Designing an antibody Fv against a YcfA family protein

A leucine on the outer face of a helix, set among acidic neighbours, marked this site on the target, a YcfA family protein from Methanomicrobiaceae. None of the binders described here was made or assayed, and all structures and binding effects were computed.

Target sequence: MSNRKFQKVSSALQKKGFLKENKHHVYYTFQYNGKKTHIYTYLSHSTKEVSPKLRSKMAGQLKIGIEELDRLIDCKMSEEDLTVRYLDAGELE

Starting Fv: VH: EVKLVESGGGLVKPGGSLKLSCAASGFTISDYATSWVRQTPEKRLEWVVSITNKGYSAYLDSVKGRFTVSRDNARNILYLQMTSLRSEDTAMYFCARRIRDKYGAVWGMDVWGAGTSVTVSS VL: DVLMTQTPLSLPVSLGDQASISCRSSQTLVYEDSTNRIDWFLQKPGQSPKLLIYKLSDRASGVPDRFSGSGSGTDFTLKISRVEAEDLGVYYCFQTYYLPSTFGGGTKLEIK

Here is the predicted structure of the unmutated complex.
């Protein structure tokens, strides 16, 4: 696995139902039925490239596998796919 | 008494369409997540699509945009609309009900139909 | 995609033997919220698959206690303590943690 550009990761998450919030870090929180959920990840403001190690950490925070995260980034997994994934896991009501 | 019955399979040429039905009895189909699973002539099992009790669906990549799962809750029927069929779609198609635990999490497939056969051939 | 590799492809046994079927995943299928989302199915000749085990080790309704599931990480096992004639068929493992959900290639249990 190679590094990914920050802009690609950020854009992909936002397209897949994550709300971006600039705080002391850049936060991405999954929204369901118009409300923020407990499912989030974050990146440093200084991040330019997202390494495989950092993507592994992000995948854990997002309660998915690293391959699923990479599929999200590559637009091979939709927001609806992710919603099904979370509903099946009992993470959403 | 809990039962699923598939229908609508047949022989179709590449590029054709079929709509599969899965009639449920003994339970309310909209209370459960359900899946379509297919078995190839080589006997490999392949998950095709799931629909949650809330109506959200997730698809195998190779069928996205060609297959659409839907439900008629009044008739207690699950559908699989298939379009742009390819020879690789040739399989026995099963519908299956997913187990739901007390926390709402979804597991396995505890009730299966007998399947309906789809053959895509020139 | 998660590749599920089953071994052996064919398992000849005598009635009363213990049988052990292995399933290995290409990725860790553990732990986040409690679980090993591994299921096992038996498909008898001419029938649709039937659920044996879900949640790694939970037996489905009506499944005898001679069937047990175990494992962790990438390595999962279905054991049959005393094979009976009704146990013949093809066994499949299945993971539902990562999309797409994927089956193993199958293990044929047959009487020698």
């Amino acid at each position: 696995m190679s590094n990914r550009k920050f802009q690609k990761v950020s854009s992909a998450l936002q397209k897949k139902g994550f709300l971006k919030e600039n705080k002391h870090h850049v936060y991405y929180t999954f929204q369901y039925n118009g409300k923020k959920t407990h499912i989030y990840t974050y990146l440093s403001h200084s991040t330019k490239e997202v390494s495989p190690k950092l993507r592994s950490k992000m995948a854990g925070q997002l309660k998915i596998g690293i391959e699923e995260l990479d599929r999200l980034i590559d637009c091979k997994m939709s927001e609806e796919d992710l919603t099904v994934r979370y509903l099946d896991a009992g993470e959403l009501e | 008494e809990v039962k699923l019955v598939e229908s609508g399979g047949g022989l179709v040429k590449p590029g054709g369409s079929l709509k599969l039905s899965c009639a449920a009895s003994g339970f309310t189909i909209s209370d459960y997540a359900t899946s379509w699973v297919r078995q190839t002539p080589e006997k490999r099992l392949e998950w095709v699509v799931s629909i949650t009790n809330k109506g959200y669906s997730a698809y195998l990549d190779s069928v996205k945009g060609r297959f659409t799962v839907s439900r008629d809750n009044a008739r207690n029927i699950l559908y699989l609309q298939m379009t742009s069929l390819r020879s690789e779609d040739t399989a026995m198609y099963f519908c299956a009900r997913r187990i739901r635990d007390k926390y709402g999490a979804v597991w396995g497939m505890d009730v299966w139909g007998a399947g309906t056969s789809v053959t895509v051939s020139s | 995609d998660v590749l599920m590799t089953q071994t052996p492809l064919s398992l000849p046994v005598s009635l009363g033997d213990q049988a052990s079927i292995s399933c290995r995943s290409s990725q860790t299928l553990v732990y986040e919220d409690s679980t090993n989302r591994i299921d096992w199915f038996l498909q008898k000749p001419g029938q649709s698959p039937k659920l044996l085990i879900y949640k790694l080790s939970d037996r489905a309704s009506g499944v005898p206690d001679r069937f047990s599931g175990s494992g962790s990480g990438t390595d999962f096992t279905l054991k049959i303590s005393r094979v009976e004639a009704e146990d013949l068929g093809v066994y499949y493992c299945f993971q539902t943690y990562y999309l797409p959900s994927t089956f193993g290639g199958g293990t044929k249990l047959e009487i020698k």

Heavy and light chain residues carry the prefixes H: and L:, while target residues have none. Numbering runs sequentially along each chain. In the starting model, CDR-H2 lay against that leucine, Leu87, and nearby Val84. CDR-H3 met Asp88, and CDR-L3 reached Glu68, Arg71, Asp81 and Arg85. Each variant was built on, and compared with, the best design so far, called the template.

1. L:L99A was a large predicted loss for binding. In CDR-L3, L:Leu99 had rested against Asp81 and Arg85 while its backbone hydrogen-bonded to Glu68 and Arg71. With alanine, the Fv could not be placed reliably on the target. Alanine has the same backbone groups, so the missing side-chain bulk had probably helped to seat the loop. Leucine was retained.

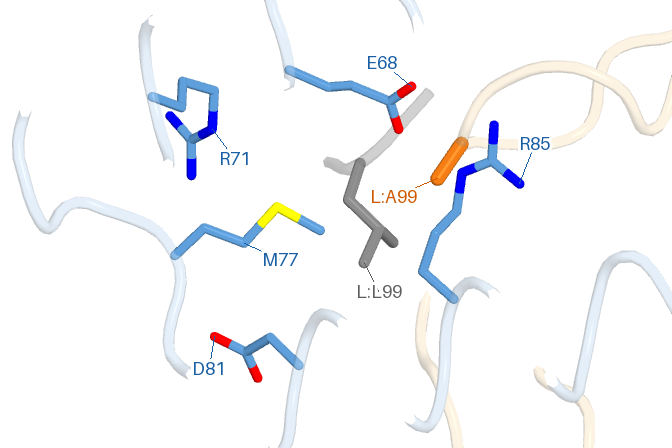
L:L99A, with the old side chain in gray, the new one in orange, and target residues Glu68, Arg71, Asp81 and Arg85 in blue. Here and below, any dashes link polar atoms that lie close in one sampled model; the text follows the consensus of the predictions, so the two can differ.

2. According to the prediction, L:Y97F made the binder better at holding the target. This CDR-L3 residue hydrogen-bonded to Arg85 through its backbone both before and after, so the contacts did not explain the gain. Removing the hydroxyl may have made the ring cheaper to bury. The variant became the template.

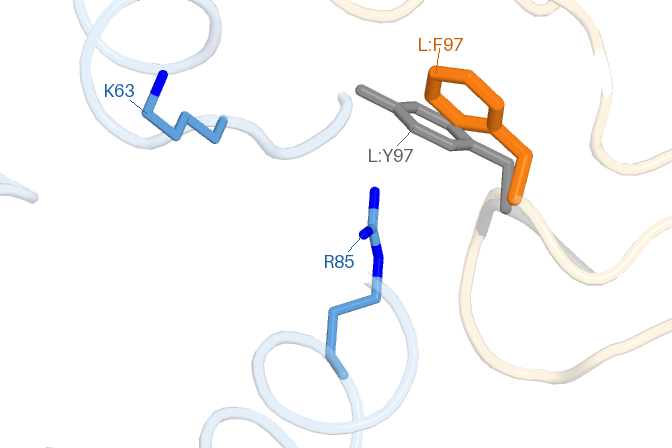
L:Y97F with target residues Lys63 and Arg85.

3. Against the template, the H:K54R variant ranked about equally for predicted binding. The CDR-H2 lysine had leaned on Leu87, whereas arginine hydrogen-bonded to the target's Tyr32 and the backbone of Glu93. With the positive charge conserved, exchanging packing for polar contacts appeared to be an even trade. The template was unchanged.

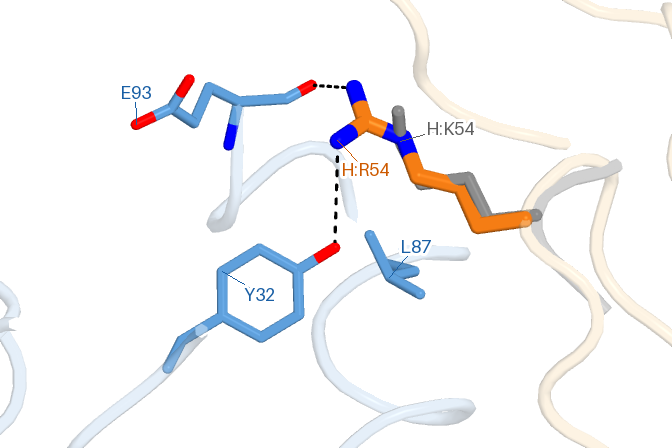
H:K54R with target residues Tyr32, Leu87 and Glu93.

4. L:Y98T came out as a computed winner for binding the target. The CDR-L3 tyrosine had lain against Gly65 and Glu68. Threonine stayed against Glu68 and added a hydrogen bond to it. Meanwhile L:Phe97 took over the contact with Gly65, and L:Gln27 lost its hydrogen bond to Glu67. A hydroxyl held close to the backbone plausibly suited the Glu68 carboxylate better than one at the far end of a ring. The mutation was carried forward.

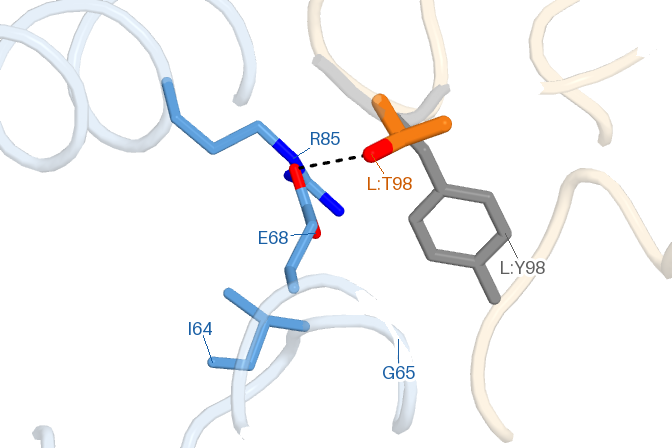
L:Y98T with target residues Ile64, Gly65, Glu68 and Arg85.

5. For L:Y31K, the predicted call was reduced binding. In the template, this CDR-L1 tyrosine touched Lys63 and hydrogen-bonded to Glu91. Lysine found no lasting partner, perhaps because it was flexible and shared the charge of Lys63. L:Phe97 also left Gly65. Contacts gained by H:Ala58 with Asp81, L:Gln27 with Glu67 and L:Arg37 with the Asp88 backbone did not compensate, and tyrosine stayed.

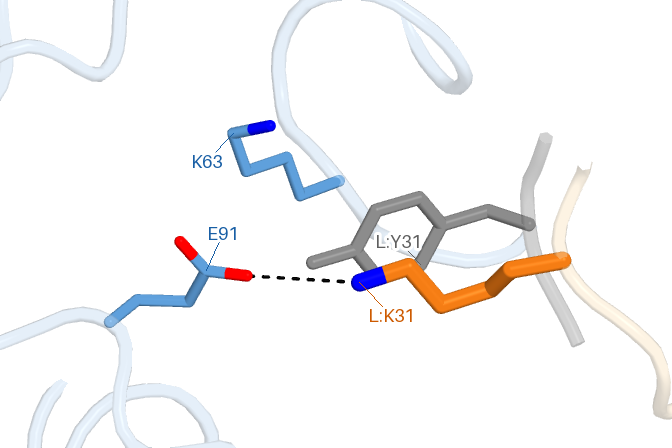
L:Y31K with target residues Lys63 and Glu91.

6. The model's read on L:E32Y was a probable gain in affinity. The CDR-L1 glutamate had only grazed Gly60, but tyrosine lay against Lys63 and Glu91 and hydrogen-bonded to the latter. A neutral ring with a donor group likely suited this acidic neighbourhood better than another carboxylate. Elsewhere, L:Tyr31 gained packing and a hydrogen bond with Arg85, and H:Tyr56 bonded to Asn33. The salt bridges from H:Asp61 to Arg71 and H:Arg98 to Asp88 were lost, as was the L:Leu99 backbone bond to Glu68. This variant became the template.

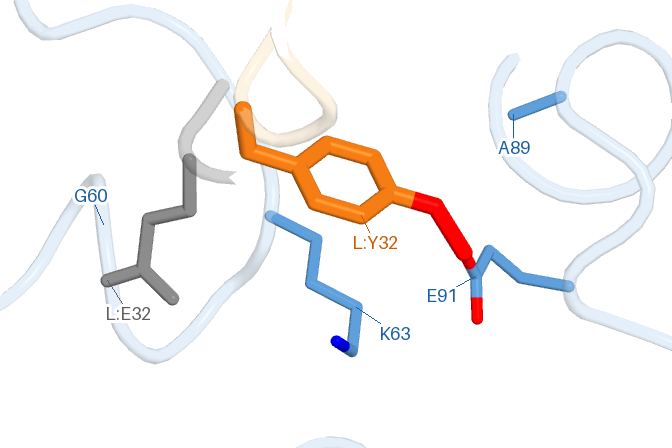
L:E32Y with target residues Gly60, Lys63, Ala89 and Glu91.

7. H:Y103I was predicted to be binding-neutral. At this CDR-H3 position, tyrosine and isoleucine alike merely brushed Gly90. A side chain so peripheral presumably had little to contribute, whether aromatic or aliphatic. The mutation was not adopted.

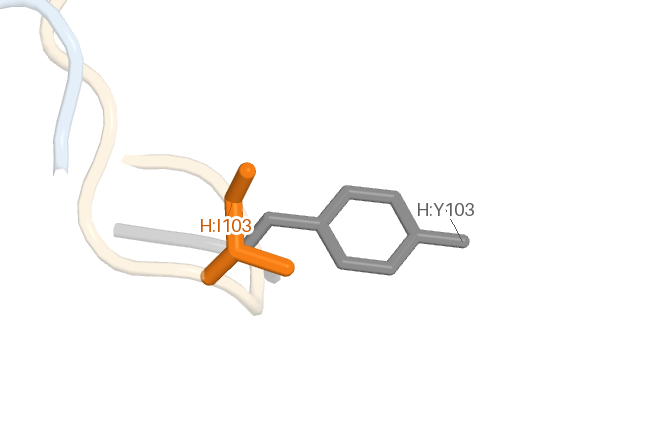
H:Y103I, with no target residue near enough to be drawn.

8. By the prediction, L:L99F left the binder no better or worse at holding the target. Phenylalanine kept the backbone hydrogen bond to Arg71 but rested on Val84 and Arg85, where leucine had rested on Asp81. H:Arg98 regained its salt bridge to Asp88. Taken with the alanine result, this suggested that the position needed hydrophobic bulk but tolerated different shapes. The template kept leucine.

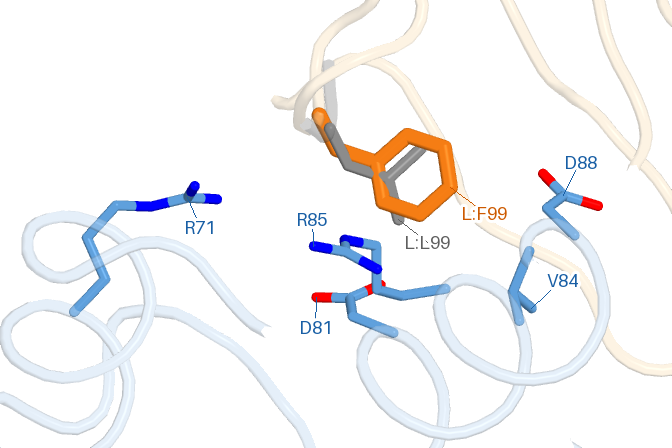
L:L99F with target residues Arg71, Asp81, Val84, Arg85 and Asp88.

9. Compared with the template, H:A58S ranked about level for computed binding. Serine preserved this CDR-H2 residue's contact with Val84 and added a hydrogen bond to Asp81. The salt bridge between H:Arg98 and Asp88 returned, and L:Leu99 reached Val84. A new hydrogen bond must repay the cost of stripping water from its partners, and this one may only have broken even. Alanine stayed.

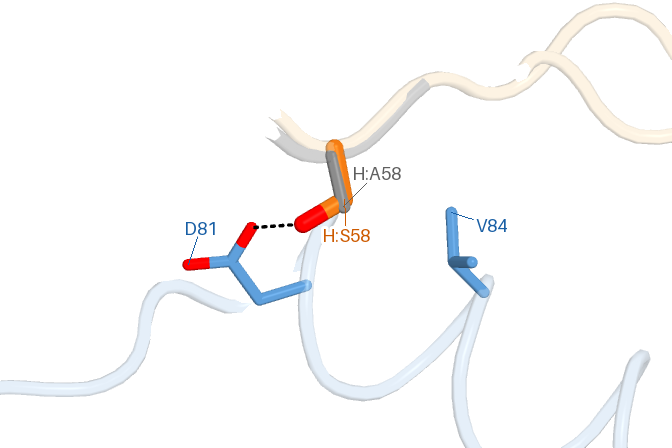
H:A58S with target residues Asp81 and Val84.

10. H:T52I was a loser for predicted binding, by a wide margin. Both side chains sat against Val84 and Leu87 from CDR-H2, and the variant even added a contact between H:Ala105 and Ala89, so the contacts left the drop unexplained. Isoleucine may have been too large, or the threonine hydroxyl may have supported the loop. The mutation was discarded.

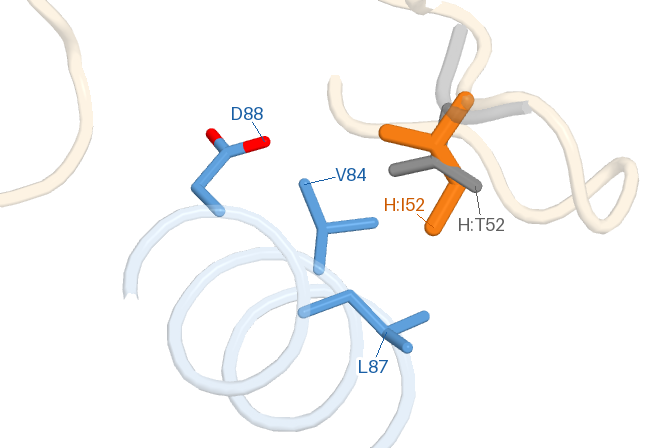
H:T52I with target residues Val84, Leu87 and Asp88.

11. The predicted call on L:R37D was sharply reduced binding. The CDR-L1 arginine had made only glancing contact with Asp88 and Ala89, yet with aspartate no dependable model of the complex emerged. Reversing the charge next to Asp88 probably turned attraction into repulsion, which can act without close contact. Arginine was retained.

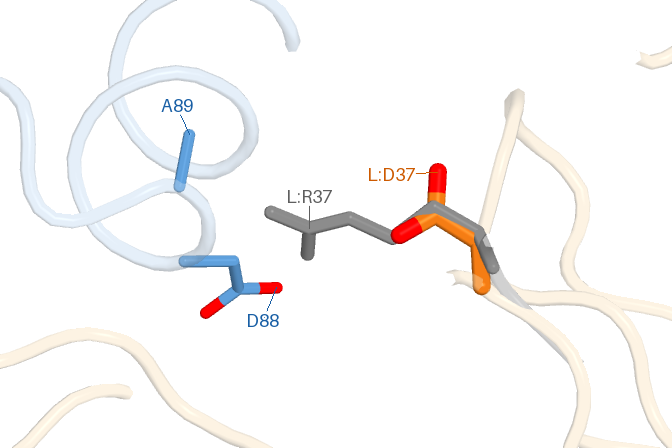
L:R37D, laid onto the template's pose, with target residues Asp88 and Ala89.

12. The computed read on H:R98V was a probable large loss in affinity. In this template the CDR-H3 arginine only skimmed Asp88, and valine made no persistent target contact. Since the arginine had formed a salt bridge with Asp88 in related models, its charge likely still mattered, although it may also have shaped the loop. The template stood.

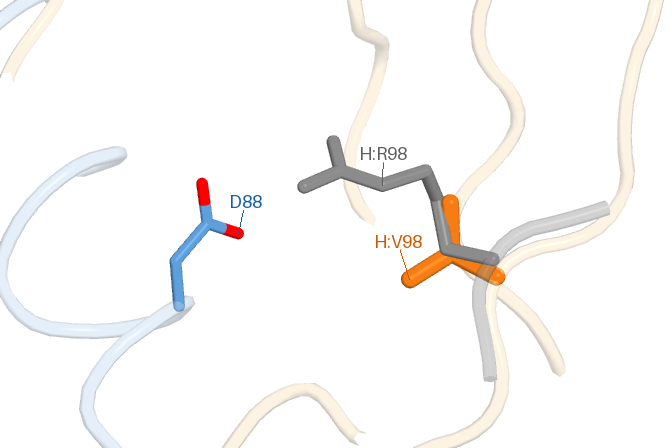
H:R98V with target residue Asp88.

13. H:G104F was a modelled loss for binding. Like glycine, phenylalanine at this CDR-H3 position scarcely reached Leu87, Asp88 and Gly90. In the light chain, L:Tyr31 exchanged its hydrogen bond to Arg85 for one to Glu91, and L:Thr98 lost its bond to Arg71. The ring added no real packing, and the loop may have depended on the backbone freedom of glycine, which was kept.

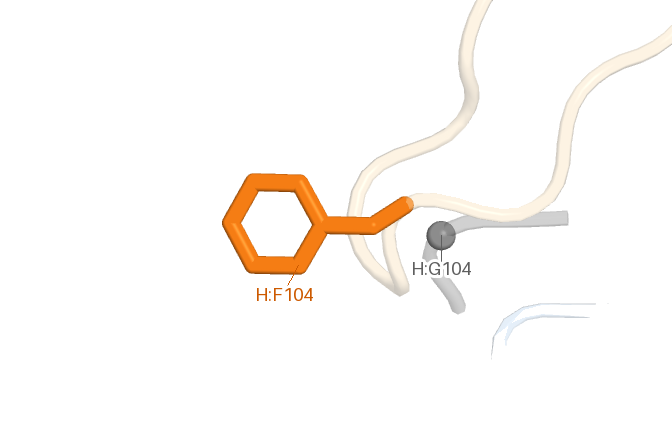
H:G104F, with no target residue close enough to appear.

14. According to the prediction, H:K54M made the binder worse at holding the target. Methionine gave up lysine's contact with Leu87 and only lightly touched the target's Tyr32. Arginine had been tolerated here while this neutral chain was not, which pointed to a preference for positive charge near the acidic surface. Lysine stayed.

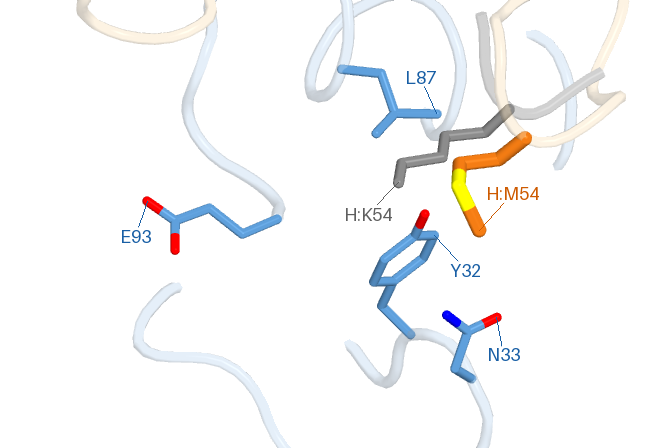
H:K54M with target residues Tyr32, Asn33, Leu87 and Glu93.

15. Set against the template, L:L99R ranked far lower for predicted binding. Arginine remained against Asp81, formed a salt bridge with it and hydrogen-bonded to the Lys76 backbone, but the backbone bond to Arg71 disappeared. Leucine and phenylalanine had both kept that bond. Burying a charge near Arg71 probably cost more than the salt bridge returned, and the mutation was dropped.

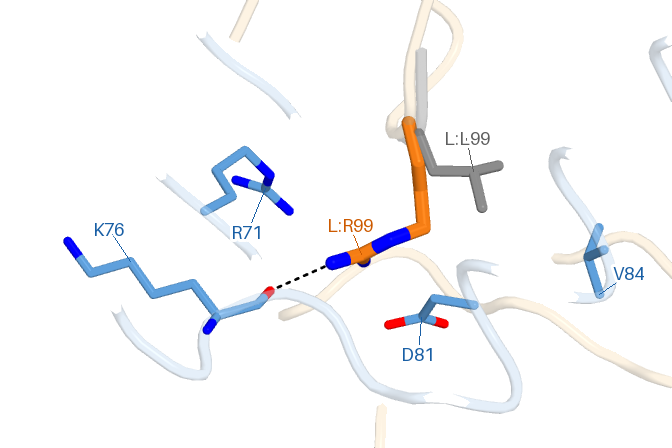
L:L99R with target residues Arg71, Lys76, Asp81 and Val84.

The best design overall was L:E32Y+L:Y97F+L:Y98T. It ranked far above the starting Fv for predicted binding, and its interface was modelled with confidence.

Final Fv: VH: EVKLVESGGGLVKPGGSLKLSCAASGFTISDYATSWVRQTPEKRLEWVVSITNKGYSAYLDSVKGRFTVSRDNARNILYLQMTSLRSEDTAMYFCARRIRDKYGAVWGMDVWGAGTSVTVSS VL: DVLMTQTPLSLPVSLGDQASISCRSSQTLVYYDSTNRIDWFLQKPGQSPKLLIYKLSDRASGVPDRFSGSGSGTDFTLKISRVEAEDLGVYYCFQTFTLPSTFGGGTKLEIK

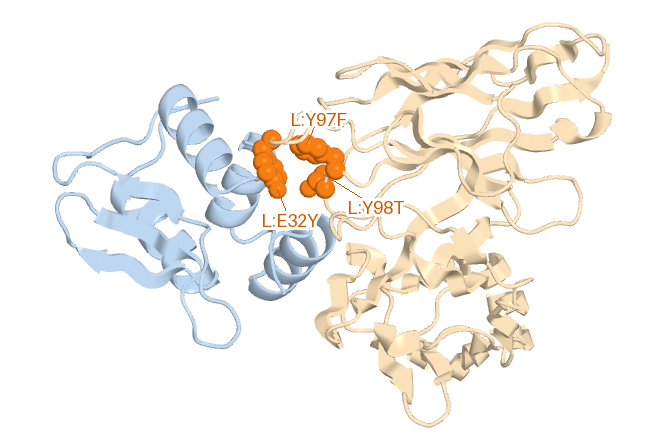
The whole final complex, with the target in pale blue, the binder in pale orange and the side chains that differ from the start as orange spheres.

The predictions favored a binder that covered Val84 and Leu87 with CDR-H2, using threonine at H:52 and a long, positive side chain at H:54, with either alanine or serine at H:58. H:Tyr56, the H:Lys64 salt bridge to Asp81 and the H:Val106 backbone bond to Asp88 also carried the modelled interface, though none was varied. In CDR-L3, the preference was for phenylalanine at L:97, a short hydrogen-bonding threonine at L:98 facing Glu68, and a bulky hydrophobic residue at L:99. In CDR-L1, tyrosines at L:31 and L:32 suited the patch formed by Lys63, Arg85 and Glu91.

The predictions also favored keeping H:Arg98 and L:Arg37 near Asp88, however light their contacts looked. They disfavored alanine or arginine at L:99, isoleucine at H:52, methionine at H:54, lysine at L:31 and a large ring in place of H:Gly104. An extra hydrogen bond or salt bridge was not by itself enough to improve predicted binding to this target.